A nanobody against a Siphonobacter TonB-dependent receptor

Our target is a TonB-dependent receptor from an unclassified Siphonobacter, possibly just one domain of it. The site combines strand residues D17, A18, T19, L21, Q23, L35, L56, T58 and Q63 with loop residues E31 to A33 and T59 to Q62. Nothing here comes from an assay; structures and outcomes alike are computed.

The target's sequence is: MTIEGQLVTRQNQPISDATILIQSGPGAFAEVAALTDANGKFSLSGLNQPGDYQVLVTTTVQQKSFTVHVPATSQTFVL

The starting nanobody, our first lead, is: QVQLVESGGGLVQVGGSLRLSCVVSGSVEGVLLIGWYRQAPGKRREMVADIFAAGPTDYAGSVKGRFTISRDNAKKTSYLQMNNVKPEDTGVYYCRLIALRLYWGQGTQVTVSS

The two are predicted to dock like this:
Amino acid sequence: MTIEGQLVTRQNQPISDATILIQSGPGAFAEVAALTDANGKFSLSGLNQPGDYQVLVTTTVQQKSFTVHVPATSQTFVL
Amino acid sequence: QVQLVESGGGLVQVGGSLRLSCVVSGSVEGVLLIGWYRQAPGKRREMVADIFAAGPTDYAGSVKGRFTISRDNAKKTSYLQMNNVKPEDTGVYYCRLIALRLYWGQGTQVTVSS
């Protein structure tokens, strides 16, 4: 299972080179992070169970957590 | 292999000061932030302070004006200066690093006595 989406500013500008990782959730999950690409896109894989995940987004200037209900449609995270 | 090793914990009197250190050993790329969490007996682990790679800092409201986070990149070390400590600052203090992974240290105990 995966969490996919895009990271943007409030002005809908993509945020690249941010780290997306699972902070908490059901079952076992991968310990590696996804990076956002030049368009702010990310794909976080290695989820083995449906349920509520806390997804932690970190940039060089800020950090924010989001709740995702897996299985989910593509996410838009706004910082 | 990346390891975070905290030190500097111990017993401190109310109103006193203590400095915690976190040394990052091993090779880590893409560090975005390093910070400090704490866990008091019977409570959840809570954020204390973060210092981001670009320089901004962030603090829990309960420690603003009393605690200062800093870093020395040459020594791969983060510091938490704790001033004017209160009984509610008692707990285990953990170093946390965000890069391509989340890393935690083992923790160092701080006990504030009256």

Numbering runs sequentially along each chain, without antibody conventions, and mutations are always in the binder.

We begin with F52S in CDR2, where the phenylalanine lies against target T60, V61, Q62 and Q63. All told, the variant is predicted to bind much more weakly. No reliable pose emerges, perhaps because serine cannot cover the surface the ring did.

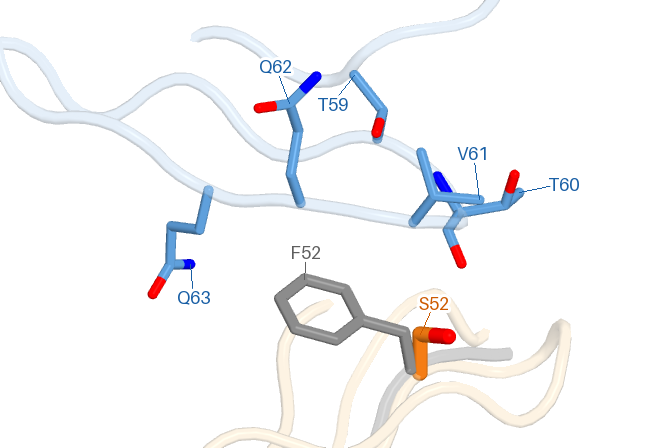
F52S, laid onto the earlier pose, beside target T59 to Q63, with the old side chain gray, the new one orange and target residues blue. These views use one predicted model apiece and draw its polar contacts as dashes; a bond that most other predictions lack is treated as absent in the text.

Next is L32I+R101S. L32, in CDR1, rests on target T19, T58, T59 and T60, while R101, in CDR3, grazes target E31. Predicted binding is greatly diminished. The binder finds no dependable placement, and we cannot separate the altered branching from the lost charge.

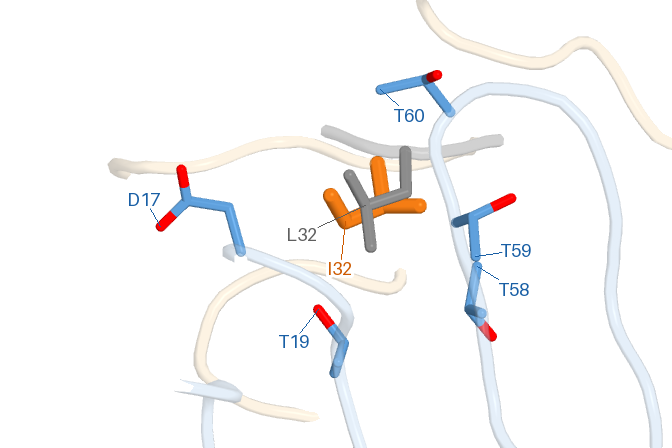
L32I beside target D17, T19 and T58 to T60.

L32I+F52L changes that same leucine along with the ring over target T60 to Q63. Modelled affinity falls sharply. The pose is again uncertain, possibly because neighboring patches are reshaped at once.

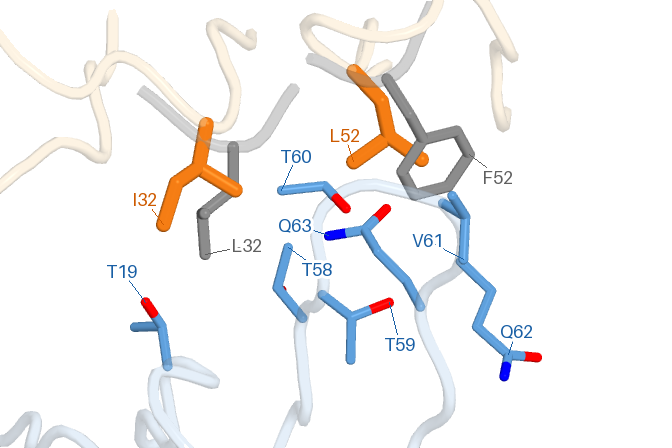
L32I+F52L beside target T19 and T58 to Q63.

Now take L32R, again replacing the leucine among the target's threonines. We get a much stronger predicted hit, and it becomes the current lead. Arginine keeps T19, T58 and T59, lets go of T60, and reaches target D17 with a salt bridge and a hydrogen bond to its backbone. Binder A99 loses its backbone hydrogen bond to T19. The likely advantage is a long stem that still packs while its charged tip finds a partner.

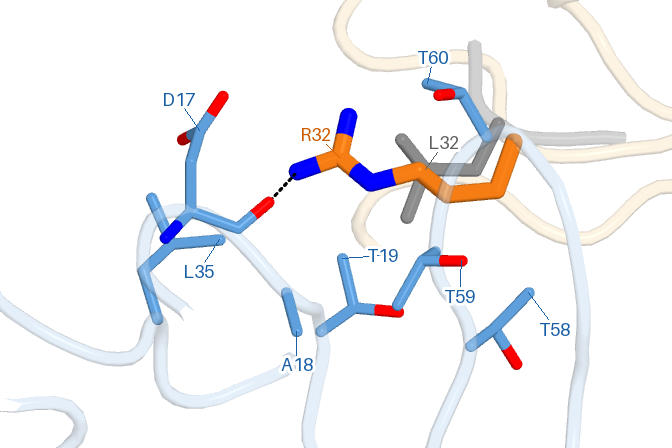
L32R beside target D17, T19 and T58 to T60.

In A54T+A99I, the first alanine touches target T60 and shares a backbone hydrogen bond with it; the second brushes target T19 and L21. The variant is expected to bind far more weakly. It has no convincing pose, and either branched side chain might crowd the interface.

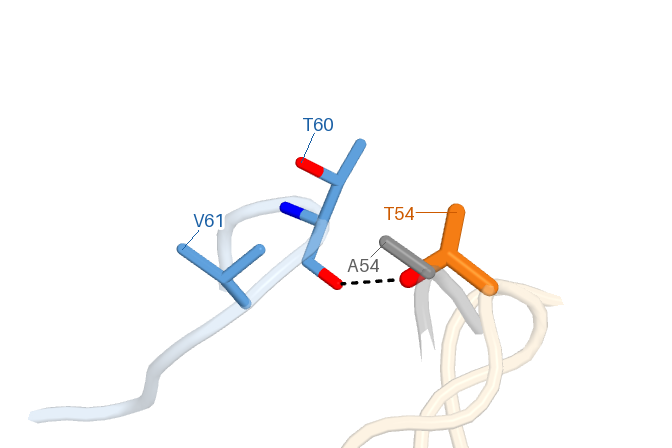
A54T beside target T60 and V61.

G30Y+L100R changes a CDR1 glycine with no steady contact and a CDR3 leucine that touches target L35 and pairs backbones with target A33. Predicted binding is enhanced, and both mutations join the current lead. R100 keeps the leucine's contacts, while Y30 also settles against L35. Covering that hydrophobic side chain plausibly helps, though neither mutation is tested alone.

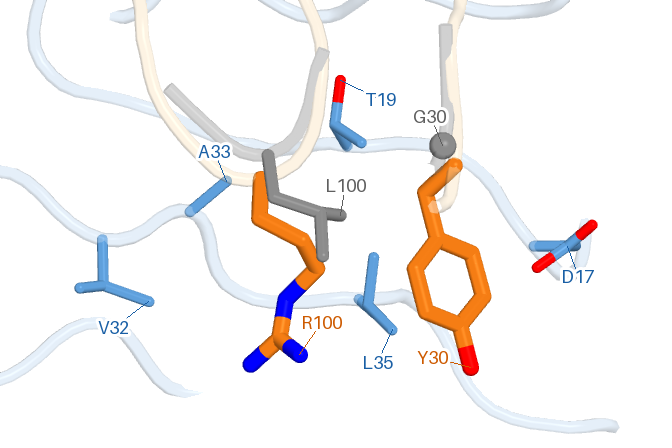
G30Y+L100R beside target T19, A33 and L35.

F52L+A99L replaces the ring over target T60 to Q63 and the alanine skimming target T19, L21 and A33. Computed affinity is heavily reduced. No trustworthy pose remains, which could reflect the missing ring, the added bulk at 99, or both.

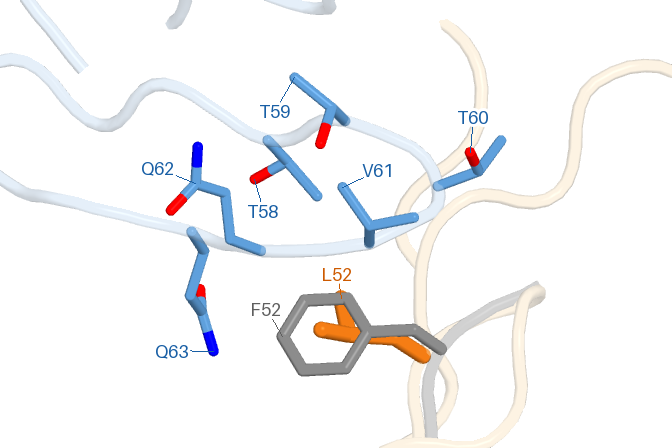
F52L beside target T58 to Q63.

R100H swaps the arginine that meets target A33 and L35. The prediction is a hit comparable to the current lead, which stays. Histidine drops the L35 contact but keeps the backbone bond to A33, suggesting that the main chain matters most here.

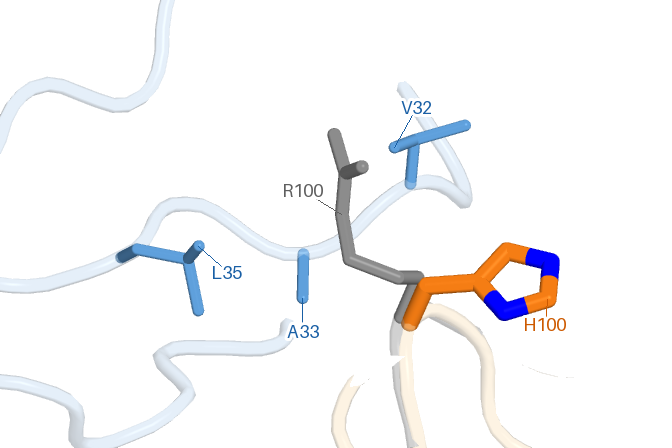
R100H beside target V32, A33 and L35.

D50K reverses the charge of a CDR2 residue hydrogen-bonded to target Q63. This variant is predicted to bind far more weakly. Lysine still bonds to Q63, but binder R32 loses target T19, binder P56 loses target V61, and binder R101 loses a salt bridge to target E31. The longer, positive side chain may unsettle the wider fit.

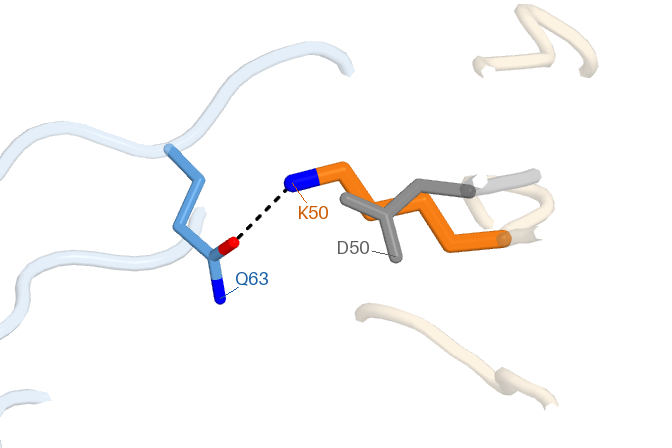
D50K beside target Q63.

F52H+R96Y alters the ring over target T60 to Q63 and a CDR3 arginine lightly touching target Q23, L56 and Q63. Modelled binding is severely diminished. The complex cannot be placed with confidence; a smaller, more polar ring may suit the patch poorly, but R96Y could also be responsible.

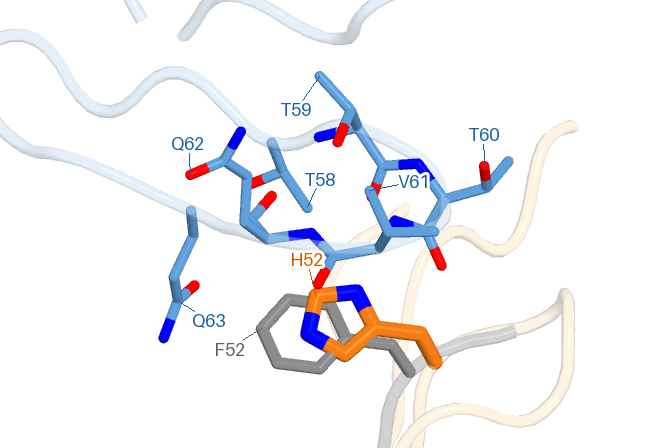
F52H beside target T58 to Q63.

I98V+A99Y changes the CDR3 isoleucine against target T58 and the alanine near target T19, L21 and A33. Expected affinity drops steeply. V98 keeps T58 and Y99 only grazes T19, while binder Y30 loses target L35 and binder R32 loses T19. The tyrosine may displace its neighbors, though the shorter valine could contribute.

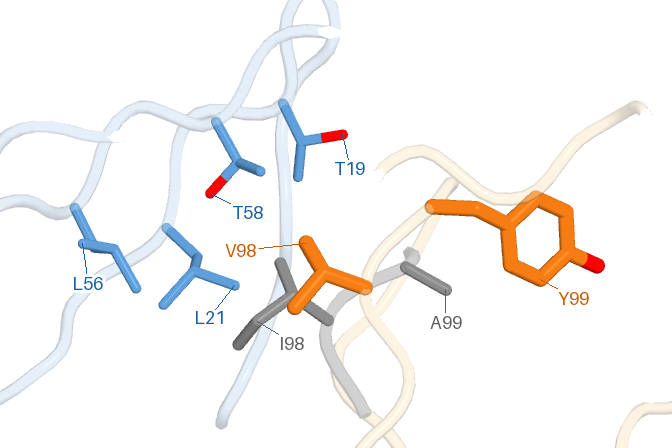
I98V+A99Y beside target T19, L21, L56 and T58.

A53R lengthens a CDR2 residue that touches target T60 and bonds to its backbone. It is predicted to be on a par with the current lead and is not kept. Both interactions persist and arginine adds none, so this too looks like mainly a backbone contact.

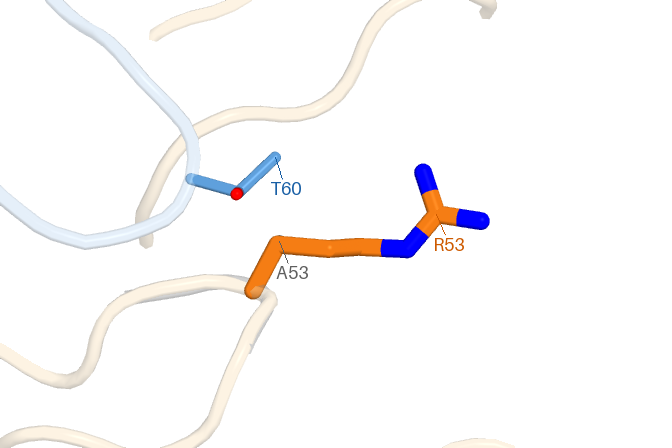
A53R beside target T60.

L33V shortens the CDR1 leucine resting on target T58. All told, the variant is predicted to bind more strongly, and it becomes the current lead. Valine touches the same T58, so the contacts do not explain the gain.

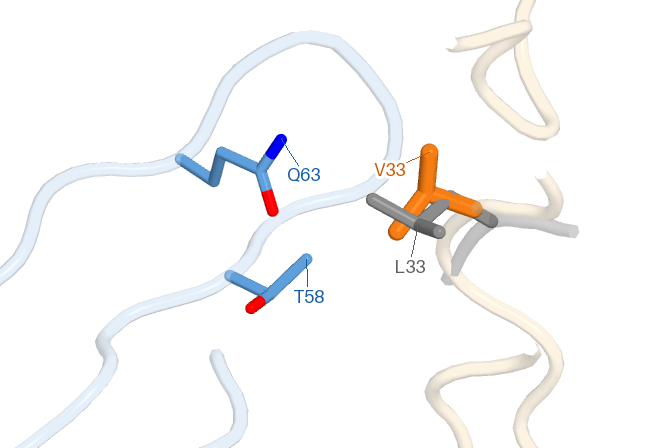
L33V beside target T58 and Q63.

F52G removes the side chain lying along target T60 to Q63. Predicted binding is greatly diminished. No reliable pose is found, as we might expect when a broad packing surface gives way to flexible backbone.

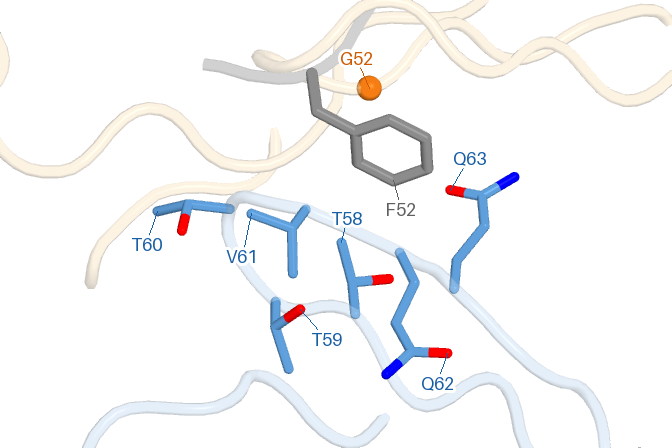
F52G beside target T58 to Q63.

R32L restores leucine in place of the arginine that bonds to target D17 and lies along T19, T58 and T59. Computed affinity is reduced. Leucine regains T60, and binder I98 and A99 pick up T19, but the D17 bonds vanish. So do the contacts of binder Y30, I98 and R100 with target L35, L56 and A33, respectively. The recovered contacts apparently cannot make up for these losses.

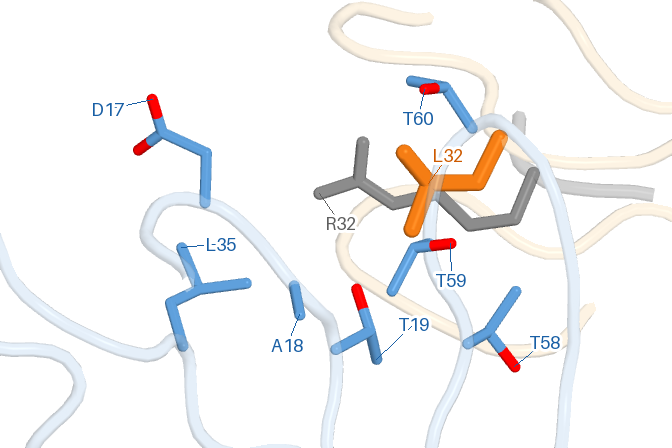
R32L beside target D17, T19 and T58 to T60.

R100W puts a large ring where arginine bonds to target A33 and touches L35. The modelled hit is comparable, so the current lead stands. Tryptophan keeps only the backbone pairing with A33, while binder R101 gains packing against target E31. Again, the side chain at 100 seems to matter little.

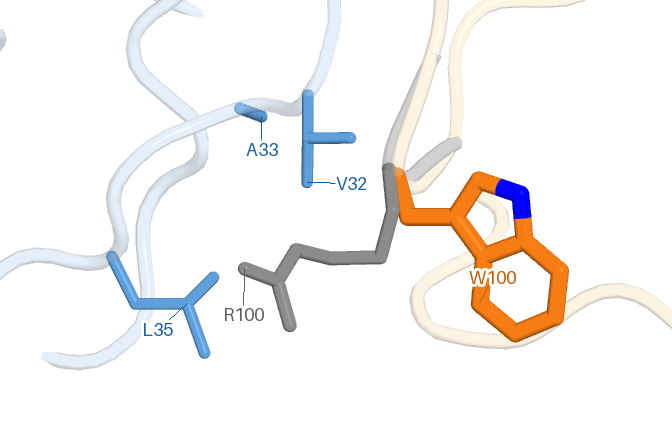
R100W beside target V32, A33 and L35.

R32A trims the arginine spanning target D17, T19, T58 and T59. The variant is expected to bind much more weakly. Alanine reaches only T58, although binder R101 gains packing against target E31. This is a larger setback than leucine, probably because the packing goes along with the charge.

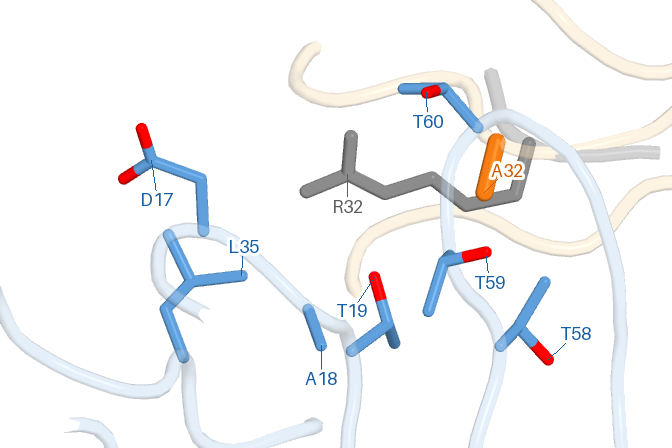
R32A beside target D17, T19 and T58 to T60.

F52I puts a branched hydrophobe in place of the ring over target T60 to Q63. Predicted binding is sharply diminished. Isoleucine reaches only V61 and Q62. Binder A53 loses its backbone bond to T60, binder A54 shifts from T60 to V61, and binder R32 loses its salt bridge with target D17. Hydrophobicity alone seems insufficient; the flat ring probably helps seat the loop.

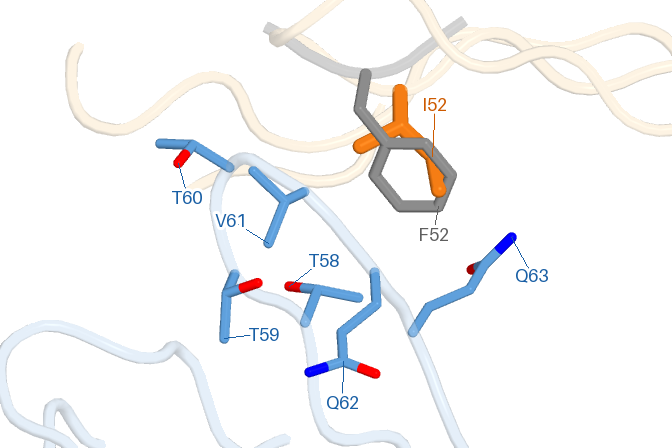
F52I beside target T58 to Q63.

The best design, then, carries G30Y+L32R+L33V+L100R. It has a confidently modelled interface and is predicted to bind far better than the start.

Its sequence is: QVQLVESGGGLVQVGGSLRLSCVVSGSVEYVRVIGWYRQAPGKRREMVADIFAAGPTDYAGSVKGRFTISRDNAKKTSYLQMNNVKPEDTGVYYCRLIARRLYWGQGTQVTVSS

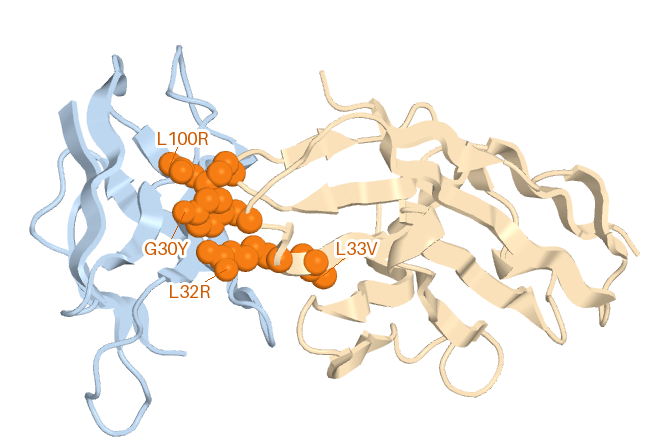
The final complex, target pale blue and binder pale orange, with side chains that differ from the start as orange spheres.

So what does this target want? The predictions favor phenylalanine at binder position 52, covering target T60 to Q63, and arginine at 32, lying along the target's threonines to reach D17. They favor valine over leucine at 33, against target T58, and aspartate over lysine at 50, beside target Q63. Tyrosine at 30, against target L35, belongs to a favorable pair. Binder positions 53 and 100 tolerate different side chains while keeping their backbone bonds to target T60 and A33.

The predictions argue against replacing F52, shortening R32 or reversing the charge at 50. Enlarging binder A54 or A99 also looks risky, though those changes come only in pairs, so keeping both small is the cautious choice.